Student: The target is a bacterial rubrerythrin: MPINFNADEIFEMAIKSERNAVKMYGDLAKKHQSPGISEELLKMAQMEADHANIFVEMRRELPEDMRNTVFDPNDEAAKYLKAVADASIAEGSPEIAEKMTGEESLEEILKLAIELEKQAILFYLGMKDMVPERLGRGKIEEIIKEEQGHIVTLSNRLKAL

The starting design is an 82-residue minibinder: GRIAFLVYLEILVEIFYMKTQRLPAIAEAIVEAAEDLDDDDDDDDDRDDIEDLIDAFLRVLRNLYEDVRDILDEIIEAAEDD

How does it sit?

Tutor: Two binder helices lie against a mostly helical surface. On the first, Val7, Ile11, Ile15 and Met18 cover target Ile151, Ile121, Leu125 and Tyr80, while Lys19 and Arg22 pair with target Asp129. On the second, Asn63 hydrogen-bonds to target Asp129 and Arg137. All structures and outcomes here are computational predictions, not measurements. Each trial mutates the template, the best binder so far, and is compared with it.

Student: What does p.Met18Phe do in the first trial?

Tutor: It scores far below the template, with no reliable pose. Met18 rests against target Tyr80, Leu125 and Gly126, and a rigid ring may be harder to fit in this setting.

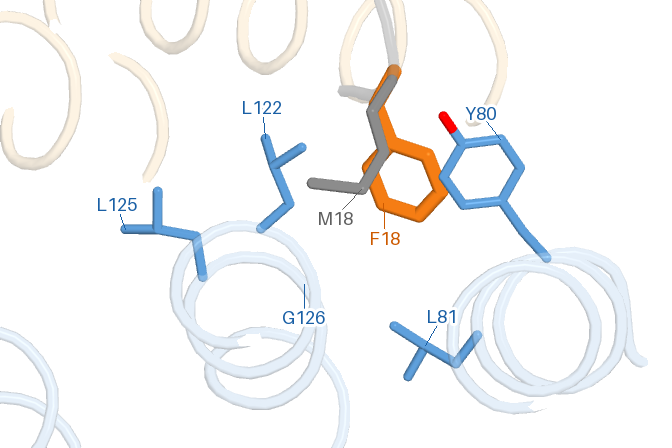
Binder p.Met18Phe overlaid on the earlier pose near target Tyr80, Leu125 and Gly126, with the old side chain gray, the new orange and target residues blue. Each close-up shows one of several predicted models, with close polar atoms joined by dashes; a bond that most other predictions lack is treated as absent in the text.

Student: And p.Glu74Arg, on the second helix?

Tutor: That scores above the template and is carried forward. Glu74 only packs against target Gln148, whereas arginine also hydrogen-bonds to it, though that bond need not be the cause. Binder Tyr8 also gains contact with target Val152.

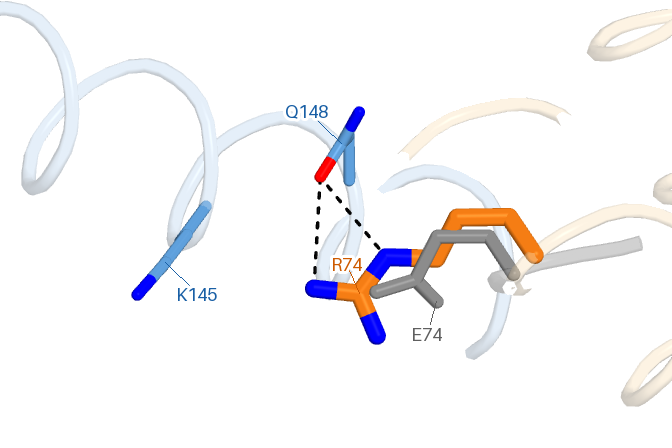
Binder p.Glu74Arg beside target Lys145 and Gln148.

Student: What about p.Ile3Arg, p.Asn63His and p.Arg74Asp together?

Tutor: They score far below the template, and the pose moves. Arg3 keeps isoleucine's contacts but brings positive charge near target Lys111. His63 loses the bonds to target Lys128 and Arg137, and Asp74 bonds to target Gln148 without packing against it. Any of these could contribute.

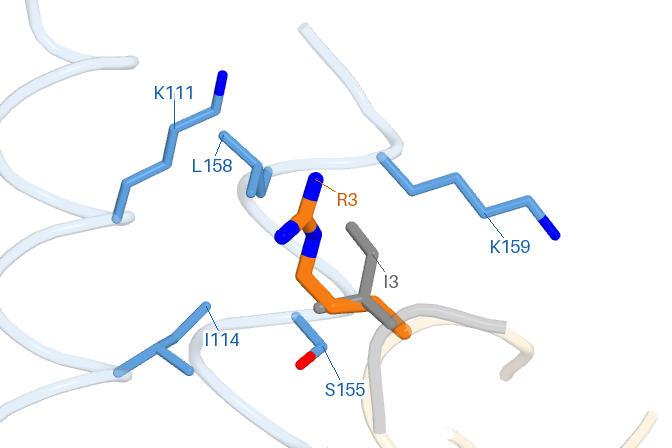
Binder p.Ile3Arg near target Lys111, Ser155 and Leu158.

Student: How does p.Met18Phe fare with Arg74 in place?

Tutor: Again it scores far below the template. Methionine's contacts with target Tyr80 and Gly126 give way to no dependable pose, so Arg74 does not rescue it.

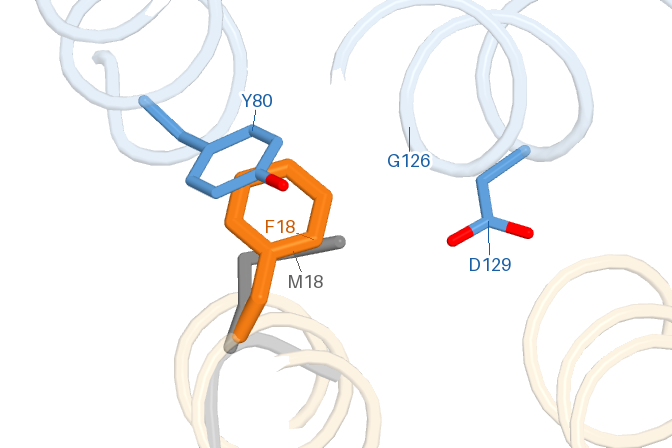
Binder p.Met18Phe overlaid on the earlier pose near target Tyr80, Gly126 and Asp129.

Student: Suppose we combine p.Ile11Glu, p.Glu14Trp and p.Ile15Val.

Tutor: The combination scores far below the template and cannot be placed with confidence. The original residues cover target Lys118, Ile121, Leu122 and Leu125. Adding charge, adding bulk and shortening a side chain could each disturb this largely nonpolar patch.

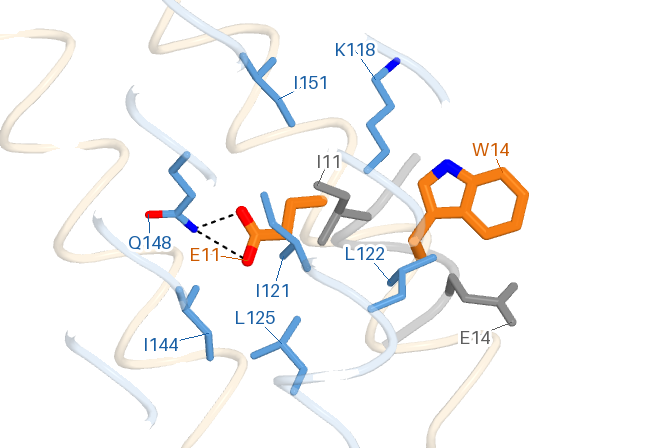
Binder p.Ile11Glu and p.Glu14Trp near target Lys118, Ile121 and Leu122.

Student: And p.Val7Gln, p.Glu28Pro and p.Ala29Glu?

Tutor: These score far below the template, with no trustworthy pose. Val7 packs against target Lys118 and Ile151, and Ala29 against target Phe71, and both become polar. Glu28 has no regular contact, but proline could disrupt its helix. The effects cannot be separated.

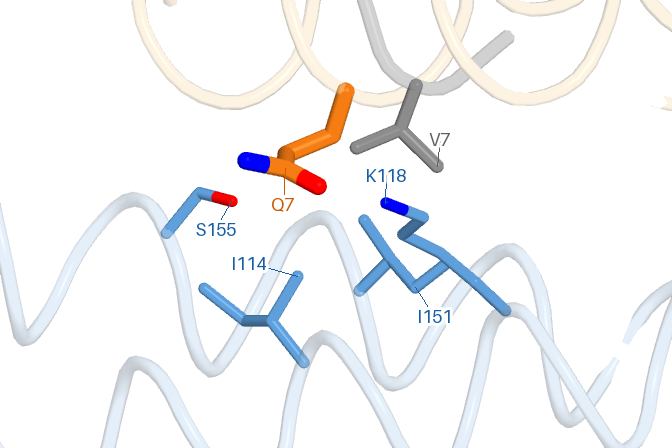
Binder p.Val7Gln near target Lys118 and Ile151.

Student: What happens with p.Asn63Glu alone?

Tutor: It scores far below the template. Asparagine's neutral amide can donate and accept hydrogen bonds, and it links target Asp129, Arg137 and the Lys128 backbone. Glutamate loses these links and puts negative charge beside target Asp129, a likely source of repulsion.

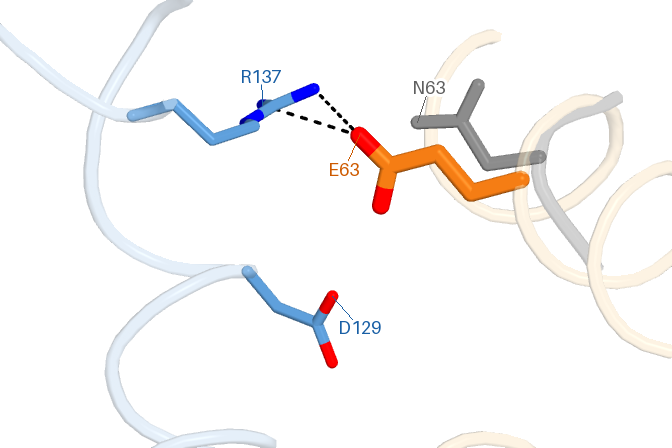
Binder p.Asn63Glu near target Asp129 and Arg137, with the old binder overlaid on the new pose.

Student: What about p.Tyr8Phe?

Tutor: This one scores above the template and joins Arg74 in the design. Removing the hydroxyl costs a hydrogen bond to the backbone of target Gln148, but the ring still lies against target Gln148, Ile151 and Val152. That suggests nonpolar packing matters more here than the bond.

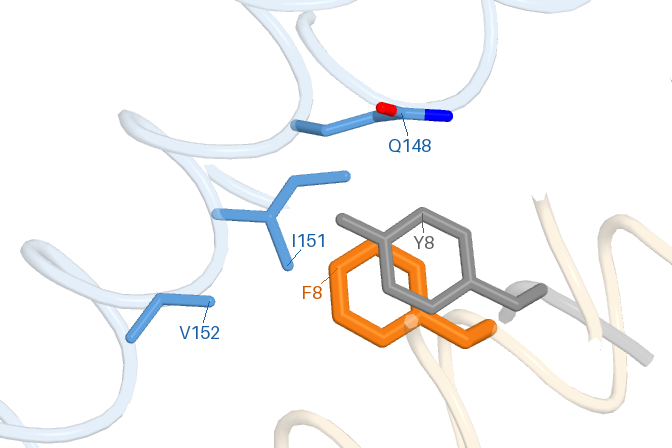
Binder p.Tyr8Phe beside target Gln148, Ile151 and Val152.

Student: How do p.Met18Phe, p.Gln21Arg and p.Ala56Phe do together?

Tutor: They score about level with the template, which stays. Phe18 trades target Leu122 for Ala77 and Tyr80. From positions that had no steady contact, Arg21 forms a salt bridge with target Glu76 and Phe56 reaches target Phe71. Binder Arg59 and Arg62 lose their links to target Asp129 and Glu133, perhaps offsetting those gains.

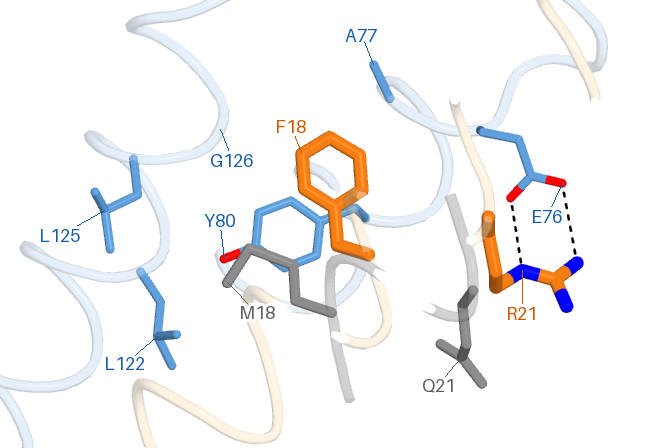
Binder p.Met18Phe and p.Gln21Arg near target Glu76, Ala77 and Tyr80.

Student: And p.Phe8Lys?

Tutor: Lysine scores far below the template and yields no reliable pose. It replaces the ring covering target Ile151 and Val152 with a flexible, charged chain, which probably suits that greasy surface poorly.

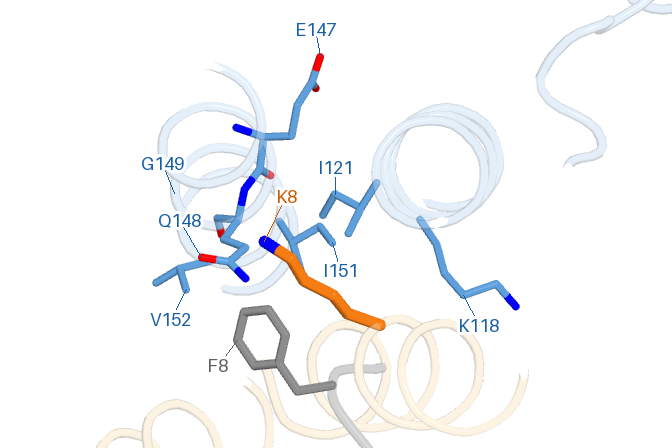
Binder p.Phe8Lys overlaid on the earlier pose near target Gln148, Ile151 and Val152.

Student: What does p.Asp36Glu do?

Tutor: It scores much the same as the template and is not kept. Neither residue touches the target consistently, and the charge is unchanged.

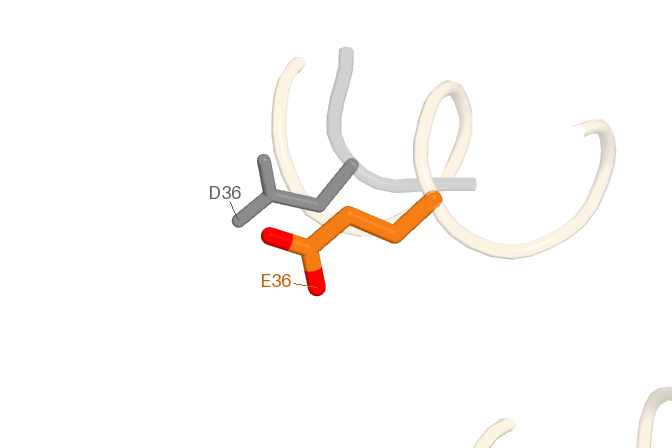
Binder p.Asp36Glu, with no target residue close enough to draw.

Student: Take p.Glu32Ala, p.Asp67Leu and p.Ile71Gln.

Tutor: That set scores far below the template, and its pose is uncertain. Asp67 packs against target Leu125 and forms a salt bridge with target Lys128, which leucine cannot do. Glu32 has no steady contact and Ile71 only grazes target Gln148, so the bridge is a plausible but unisolated suspect.

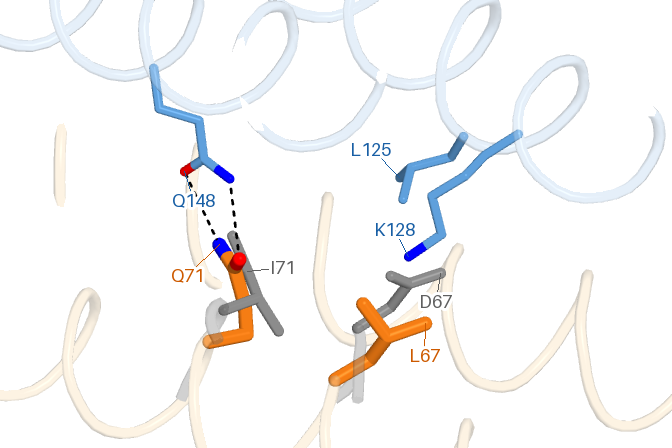
Binder p.Asp67Leu and p.Ile71Gln near target Leu125, Lys128 and Gln148.

Student: What about p.Met18Phe alone, now that Phe8 is present?

Tutor: It scores far below the template. Methionine packs against target Leu122 and Gly126, while the ring only brushes Gly126. The binder shifts, and its Arg59, Val60 and Arg62 lose their hold on target Asp129 and Glu133.

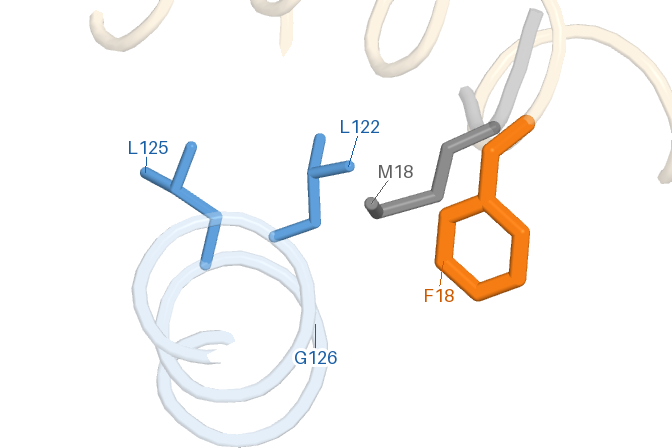
Binder p.Met18Phe near target Leu122, Leu125 and Gly126.

Student: And p.Ile3Met, p.Val60Ala and p.Asn63Ala?

Tutor: Together they score below the template. Met3 keeps target Ser155 and Leu158 but loses Lys159. Ala60 no longer reaches target Asp129, and Ala63 cannot make asparagine's hydrogen bonds. This fits a need for contact around target Asp129, without singling out a mutation.

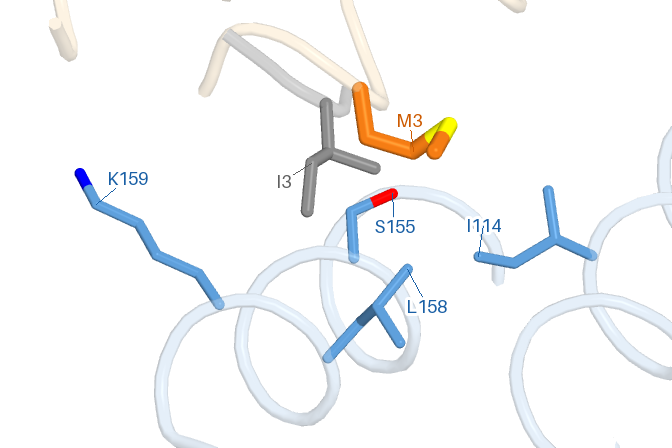
Binder p.Ile3Met near target Ser155, Leu158 and Lys159.

Student: How does p.Ala4Pro fare?

Tutor: Proline scores far below the template. Ala4 lightly touches target Ile151 and Ser155. Pro4 packs against Ser155, but the pose shifts and the second helix loses contacts with target Asp129 and Glu133. Proline may distort the start of the first helix.

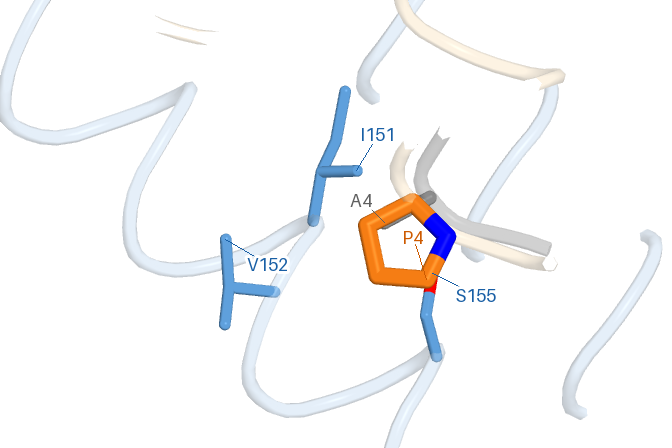
Binder p.Ala4Pro near target Ile151, Val152 and Ser155.

Student: What about p.Gly1Asn, p.Met18Phe and p.Ile71Leu?

Tutor: They score above the template, and all three are carried forward. Where glycine had no steady contact, Asn1 hydrogen-bonds to target Asn156 and the Ser155 backbone. Phe18 moves from target Leu122 and Gly126 to Ala77 and Tyr80, while Leu71 just grazes target Leu125 and Gln148. The credit belongs to the group. Given its results alone, Phe18 seems to depend on the surrounding sequence.

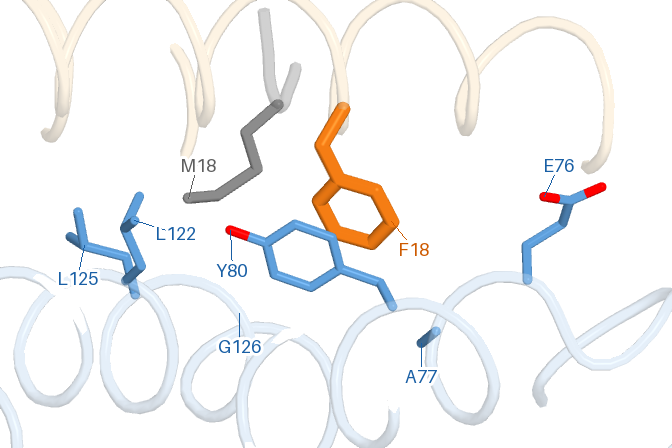
Binder p.Met18Phe near target Ala77, Tyr80 and Leu122.

Student: And p.Arg74Leu?

Tutor: Leucine scores roughly even with the template, so arginine stays. Packing against target Gln148 survives without the hydrogen bond. Arginine's earlier advantage may therefore owe more to removing glutamate than to making that bond.

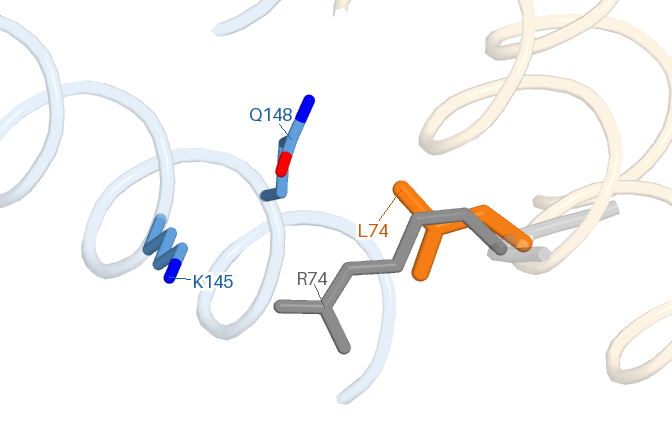
Binder p.Arg74Leu beside target Lys145 and Gln148.

Student: What does p.Gln21Arg do alone?

Tutor: It scores below the template and is dropped. Neither residue holds a target contact, so the earlier bridge to target Glu76 does not recur. Binder Phe18 loses target Ala77 and Tyr80, though the contacts do not explain why.

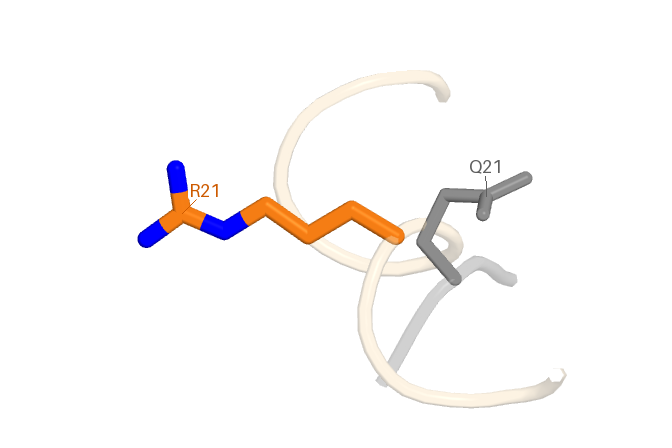
Binder p.Gln21Arg, with no target residue close enough to draw.

Student: Which design is best overall?

Tutor: The one carrying p.Gly1Asn, p.Tyr8Phe, p.Met18Phe, p.Ile71Leu and p.Glu74Arg. It scores far above the start, with a confidently predicted interface: NRIAFLVFLEILVEIFYFKTQRLPAIAEAIVEAAEDLDDDDDDDDDRDDIEDLIDAFLRVLRNLYEDVRDLLDRIIEAAEDD

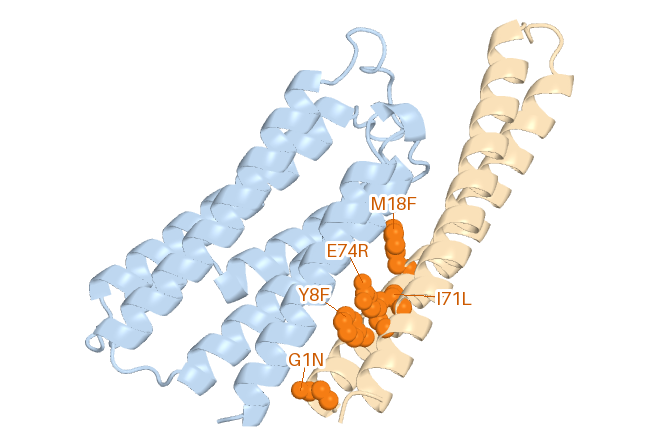
The final complex, with the target pale blue, the binder pale orange and side chains that differ from the start as orange spheres.

Student: So what does this target want from a binder?

Tutor: The predictions favor a nonpolar face on the first helix, with binder Ile3, Val7, Phe8, Ile11 and Ile15 covering target Leu158, Ile151, Val152, Ile121 and Leu125. Binder Phe18 can extend it to target Ala77 and Tyr80, but is favored only alongside Asn1 and Leu71.

Around that face, they favor matched polar groups: binder Lys19 and Arg22 at target Asp129, neutral Asn63 between target Asp129 and Arg137, and probably Asp67 at target Lys128. Binder position 74 takes arginine or leucine against target Gln148. They disfavor charge in the nonpolar patch, an acid at binder position 63, proline in the first helix, and phenylalanine at 18 or arginine at 21 as lone changes.